The target is an HTH tetR-type domain-containing protein from Lactobacillaceae.

Target sequence: MTDMRRERTDIVIFDTFADLLKKKRFSEITMIEISRESFVHRNTIYKHFLDKYDLLGKFMDREISNHEDFLSEFENRPFKAVAGLFDSNLQPIIEKQQFDTEFTRLVEESGARVLYNKIKDPNLLWNLGNIYSVIMWNQLHGNKLDIIDDFEELDRIYQTKKFPKTDD

Starting minibinder sequence: MVERIRELVAELERLANDDDADLEEFVIAFFRILFNFIFYQSSDDYDPDEAQELLQGLHEAFVTFMERLANNDDGDDDDFRDFFRRFR

Every structure and binding outcome here is a prediction, computed rather than measured.

Is the R32Y+F39I+L55P+F83E variant predicted to be better than, worse than or tied with its parent, the starting design? Worse, so the parent stays. In the parent, Arg32 forms a salt bridge with target Glu108, while binder Phe39, Leu55 and Phe83 make mostly nonpolar contacts. The variant has no reliable pose. Proline may disrupt helix 3 where Leu55 meets target Ile135, Met136 and Gln139, but no substitution can be singled out.

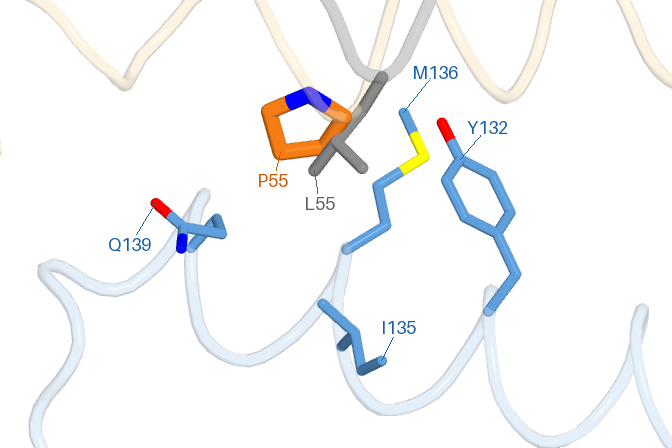
L55P with target Tyr132, Ile135, Met136 and Gln139, showing the old side chain in gray, the new in orange and target residues in blue. Dashes in these pictures mark polar contacts in a single prediction; a bond that most other predictions lack is treated as absent in the text.

Would one expect F35L+F62Y to bind less well than the parent? No, better binding is expected, and it becomes the parent. Binder Phe62, in helix 3, only grazes target Leu125, whereas Tyr62 hydrogen-bonds to that residue's backbone and packs against it and target Gly129. Binder position 35 gives up a marginal contact with target Glu108. The added hydroxyl plausibly helps, although the substitutions are not separated here.

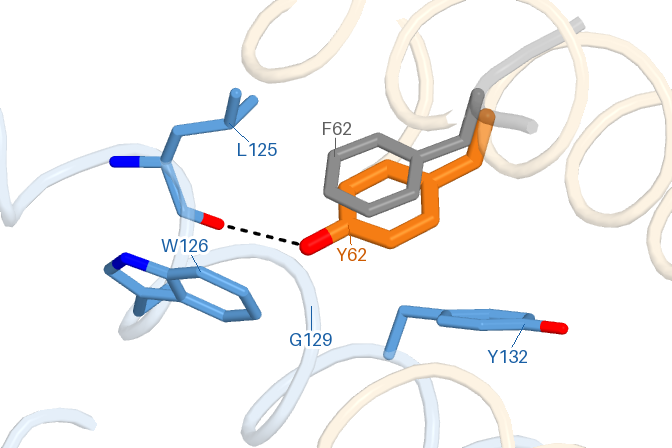
F62Y with target Leu125, Trp126, Gly129 and Tyr132.

In the model, does L8E tighten or loosen the complex? It loosens it and is dropped. Binder Leu8, in helix 1, has no lasting target contact, but Glu8 puts a negative charge near target Glu108. Repulsion between the carboxylates is a likely cause.

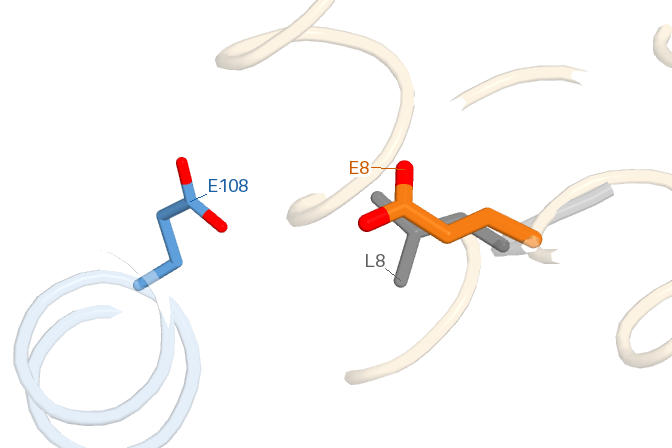
L8E with target Glu108.

Does the prediction for F39M come out better, worse or tied? Tied, so the parent keeps Phe39. This helix 2 ring rests against target Phe86 and Ile94. Methionine retains only the former, while binder Ile38 gains target Val82. A flexible hydrophobic side chain appears to be an adequate substitute.

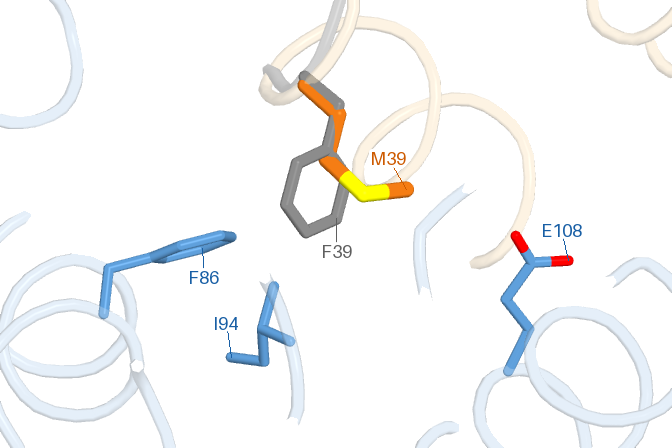
F39M with target Phe86, Ile94 and Glu108.

Should M66L be expected to weaken binding? No, comparable binding is predicted, and the parent is unchanged. At this helix 3 position, both methionine and leucine lie against target Leu125 and Trp126, suggesting that either supplies enough nonpolar surface.

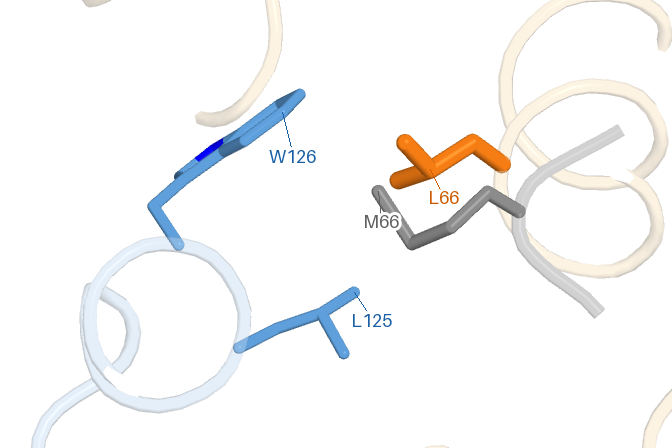
M66L with target Leu125 and Trp126.

Is the modelled complex tighter or looser with S42A+H59Y+E67A+F87R? Looser, and the variant is set aside. Binder Phe87, in helix 4, covers target Gly129, Tyr132 and Ser133, contacts that arginine loses. Binder Tyr59 still touches target Tyr132 but lacks the histidine's hydrogen bond. Either loss could matter, whereas binder Ser42 and Glu67 have little or no contact to lose.

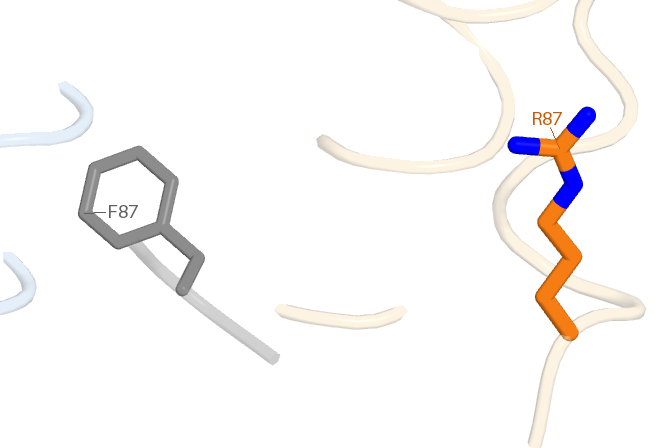
F87R with the old binder laid onto the new pose and no target residue near enough to draw.

Is H59P+F87A predicted to beat, trail or match the parent? It trails and is discarded. Again the binder loses the His59 hydrogen bond to target Tyr132 and the Phe87 packing. Proline may also distort helix 3, which would fit binder Pro48 and Leu55 losing contacts with target Gln139.

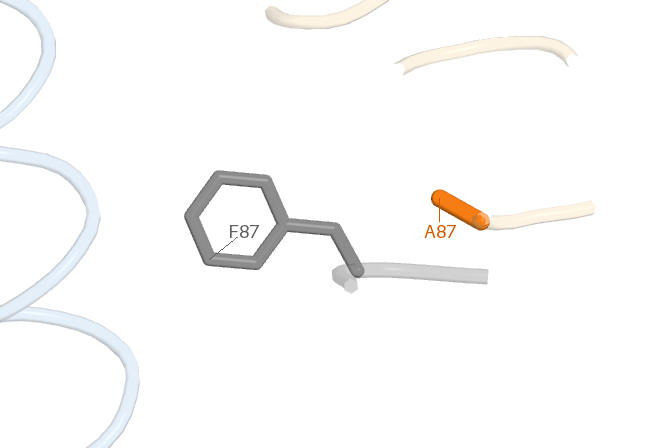
F87A with the old binder overlaid on the new pose and no target residue close enough to show.

Is weaker binding to be expected from R4E+L55W+Q56M+R86Q? Yes, weaker binding is predicted, so the parent stands. Reversing the charge of binder Arg4, in helix 1, removes a salt bridge to target Glu108 and a hydrogen bond to target Thr104. The bulkier binder Trp55 trades target Met136 for Tyr132 and Ile135. Binder positions 56 and 86 stay out of steady contact, making the other substitutions likelier causes.

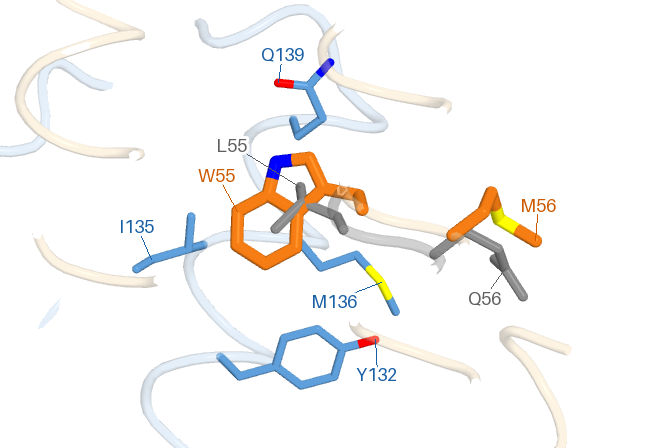
L55W+Q56M with target Tyr132, Ile135, Met136 and Gln139.

Does Y62L tighten or loosen the computed complex? It loosens it, and Tyr62 stays. Leucine cannot make the tyrosine's hydrogen bond to the backbone of target Leu125, and it also loses the packing against target Leu125 and Gly129. This lone substitution suggests that the ring's reach, its hydroxyl or both matter in this parent.

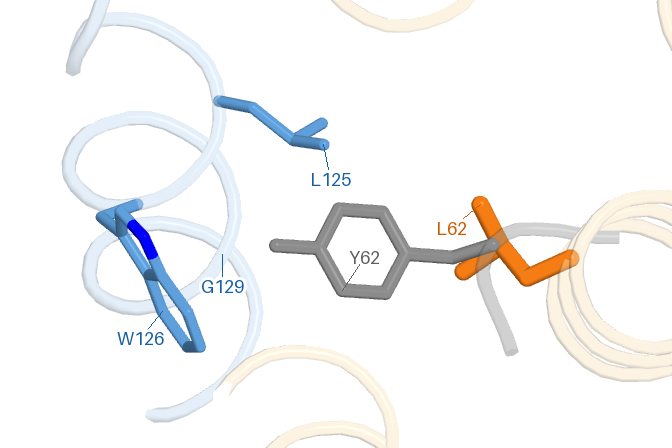
Y62L with target Leu125, Trp126 and Gly129.

Is R4W+L23I+L34R+F83N better, worse or tied in the prediction? Far worse, and it is dropped. In the parent, Leu34 of helix 2 sits against target Ile131 and Tyr132, where arginine might bury an unpaired charge. The variant also replaces Arg4, the partner of target Glu108, and side chains touching target Leu125 and Trp126. Without a dependable pose, the cause remains uncertain.

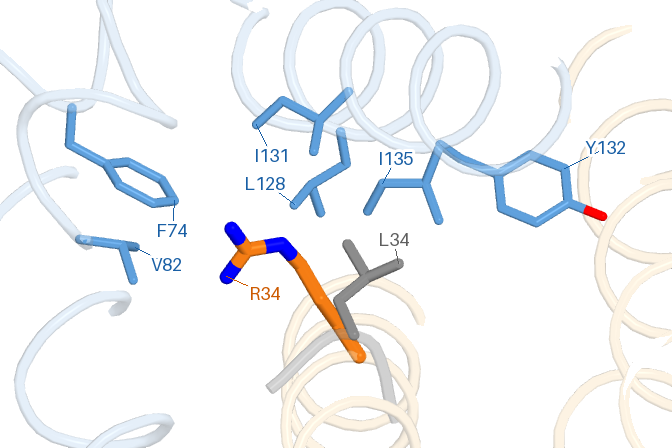
L34R with target Phe74, Val82, Leu128, Ile131, Tyr132 and Ile135.

Would F31Y be expected to bind less well than the parent? Yes, weaker binding is expected, and Phe31 is retained. This helix 2 ring nestles among target Phe74, Ala112 and Leu115. The variant cannot be placed reliably, but such a nonpolar pocket probably offers a hydroxyl little room and no compensation for leaving water.

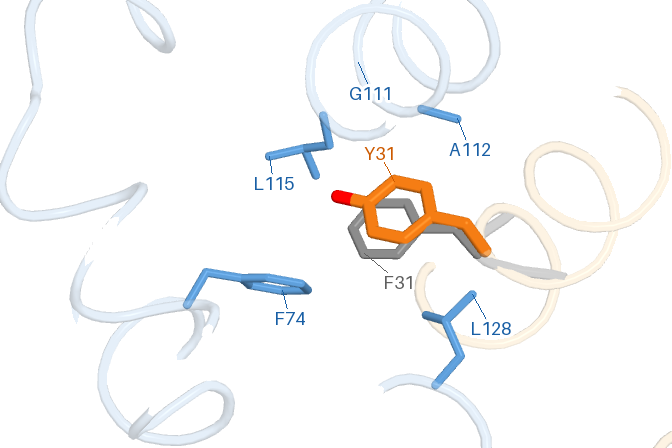
F31Y with target Phe74, Gly111, Ala112, Leu115 and Leu128.

In the model, does L23E tighten or loosen the complex? It tightens it greatly, making this variant the parent. Both side chains touch target Leu125 from helix 2, so the local contact does not explain the gain. Elsewhere, binder Glu24 gains a salt bridge to target Arg113, and binder Leu8 and Phe31 reach target Glu108 and Tyr116, respectively. The benefit may be indirect.

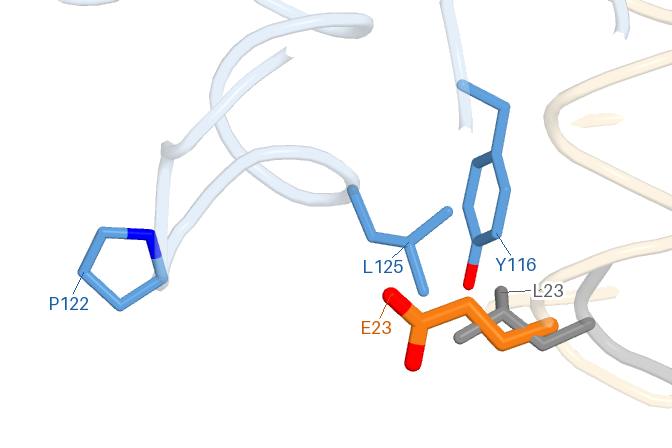
L23E with target Tyr116, Pro122 and Leu125.

Is L58I+Y62L predicted to be better, worse or tied? Tied, and neither substitution is kept. Binder Ile58 preserves the helix 3 contact with target Tyr132. Binder Leu62 loses the hydrogen bond and keeps only target Tyr132. The pose shifts, however, and binder Arg4 and Glu23 find hydrogen bonds to target Gln98 and Asn123. These may offset the losses, so the need for tyrosine seems to depend on context.

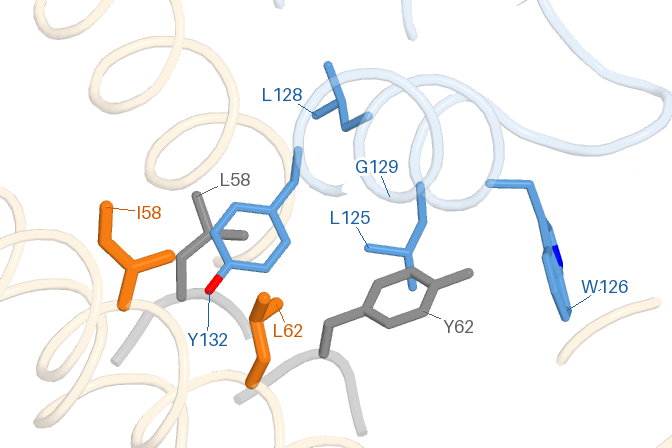
L58I+Y62L with target Leu125, Trp126, Leu128, Gly129 and Tyr132.

Should L8F+I28K+R32L+M66L be expected to bind less well than the parent? Yes, far weaker binding is predicted, and the parent stays. In helix 2, Leu32 keeps the arginine's packing but loses its salt bridge to target Glu108. Binder Lys28 loses contact with target Ala112 and Arg113, and the latter may repel it. Binder Phe8 still meets target Glu108, and M66L alone ties with an earlier parent, so the charge changes are the likelier causes.

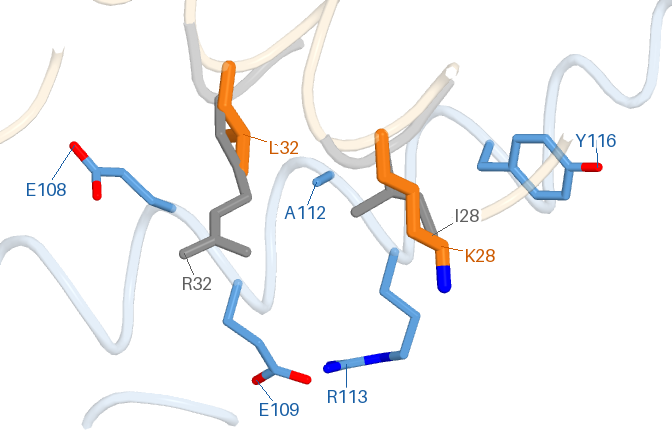
I28K+R32L with target Glu108, Glu109, Ala112, Arg113 and Tyr116.

Does L8I+F31Y+S42A+F65Y make the modelled complex tighter or looser? Much looser, so it is discarded. Binder Tyr31 remains in its pocket but loses target Tyr116, Ile119, Leu124 and Leu128, consistent with the setback from F31Y alone. Binder positions 8 and 65 also let go of target Glu108 and Leu125. The new contact between binder Ala42 and target Ile148 apparently cannot compensate.

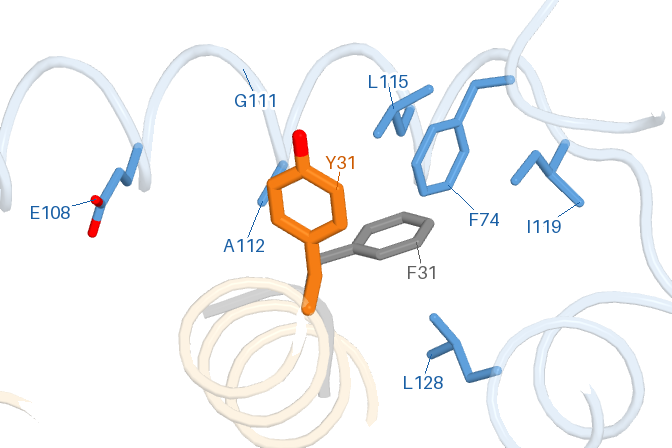
F31Y with target Phe74, Glu108, Gly111, Ala112, Leu115, Ile119 and Leu128.

Does the prediction place R4H+E23R+V27L+M66Q above, below or level with the parent? Far below, and it is dropped. No trustworthy pose emerges to show why. The variant reverses the charge of the favorable Glu23, removes the Arg4 partner of target Glu108 and makes position 66 polar beside target Leu125 and Trp126. Enlarging binder Val27 could also crowd target Tyr116, Leu124 and Leu128.

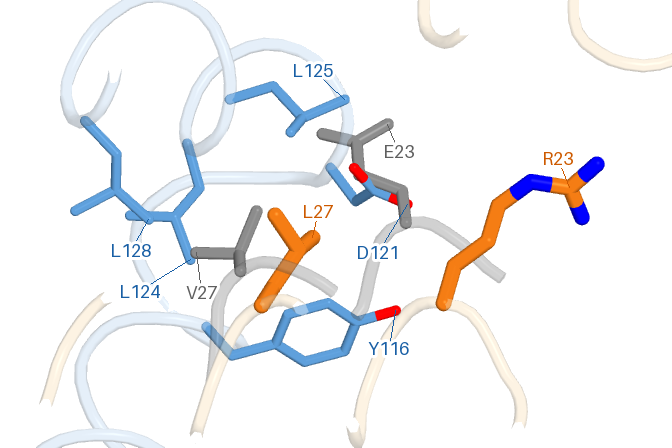
E23R+V27L with target Tyr116, Asp121, Leu124, Leu125 and Leu128.

Would one expect E24M+Q41F to bind less well? Yes, much weaker binding is expected, leaving the parent in place. Binder Met24 still touches target Tyr116 but loses the salt bridge to target Arg113. At the other end of helix 2, Phe41 lies against target Ile135 and Ile147, forfeiting the glutamine's hydrogen bonds to target Asn143 and the backbone of target Leu145 and Ile147. Nonpolar packing seems a poor exchange, though the separate costs are unknown.

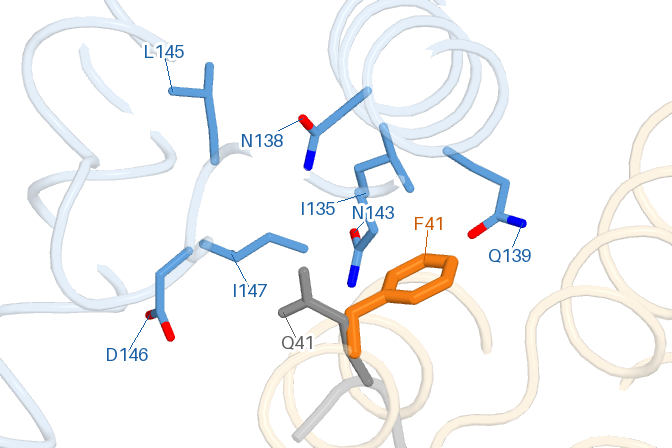
Q41F with target Ile135, Asn138, Gln139, Asn143, Leu145, Asp146 and Ile147.

Does I28V+F30M+Q52H+F83R tighten or loosen the computed complex? It tightens it, and these substitutions are kept. In helix 2, Met30 retains packing against target Leu128 and Tyr132 and adds a backbone hydrogen bond to the latter, while binder Val28 still meets target Arg113 and Tyr116. In helix 3, His52 gains a hydrogen bond to target Gln139. Binder Glu25 and Arg32 form new salt bridges to target Arg113 and Glu109. Together these may outweigh binder Arg83 leaving target Trp126 and binder His59 leaving target Tyr132, but no single substitution can be credited.

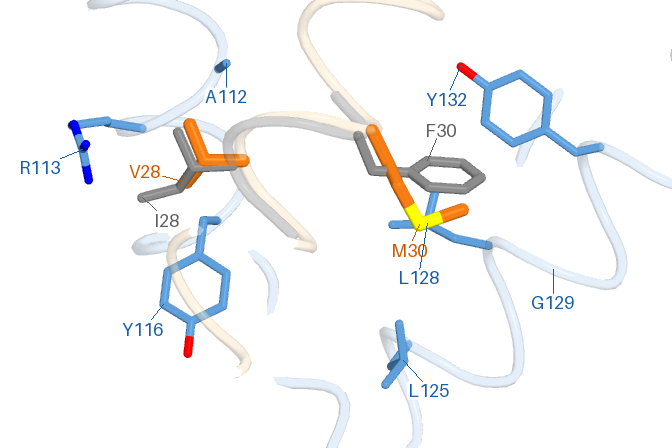
I28V+F30M with target Ala112, Arg113, Tyr116, Leu125, Leu128, Gly129 and Tyr132.

This variant is the best overall. It carries L23E+I28V+F30M+F35L+Q52H+F62Y+F83R, has a confidently modelled interface and is predicted to bind far better than the starting design.

Final sequence: MVERIRELVAELERLANDDDADEEEFVVAMFRILLNFIFYQSSDDYDPDEAHELLQGLHEAYVTFMERLANNDDGDDDDFRDRFRRFR

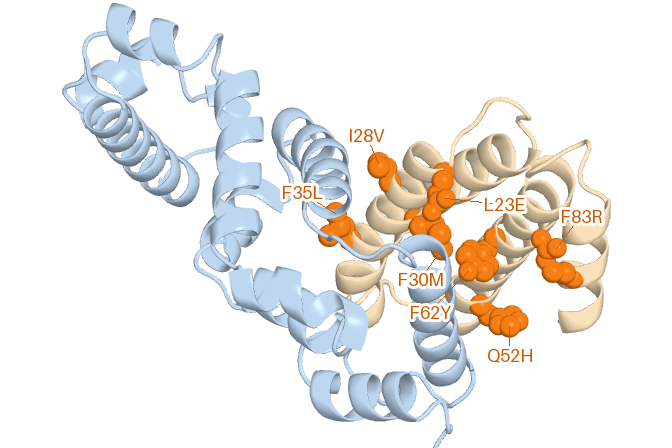
The whole final complex, with the target pale blue, the binder pale orange and side chains that differ from the start as orange spheres.

Against this target, the predictions favor a hydrophobic face on binder helix 2, with Phe31 in the pocket around target Phe74, Ala112 and Leu115, supported by binder Val27, Leu34 and Ile38. Binder position 39 accepts phenylalanine or methionine. Around that face, they favor matched polar partners: binder Arg4 and Arg32 for target Glu108, binder Glu24 and Glu25 for target Arg113, and binder Gln41 for the target loop from Asn143 to Ile147. Glutamate is strongly preferred to leucine at binder position 23. On helix 3, they favor Leu55 against target Ile135 and Met136, methionine or leucine at position 66, and generally Tyr62 reaching the backbone of target Leu125.

The predictions argue against a hydroxyl on binder Phe31 and an acid at binder position 8. Less certainly, because the evidence comes from combined substitutions, they also disfavor proline in helix 3, positive charge at binder positions 28 and 34, and nonpolar replacements for binder Glu24, Arg32 or Gln41.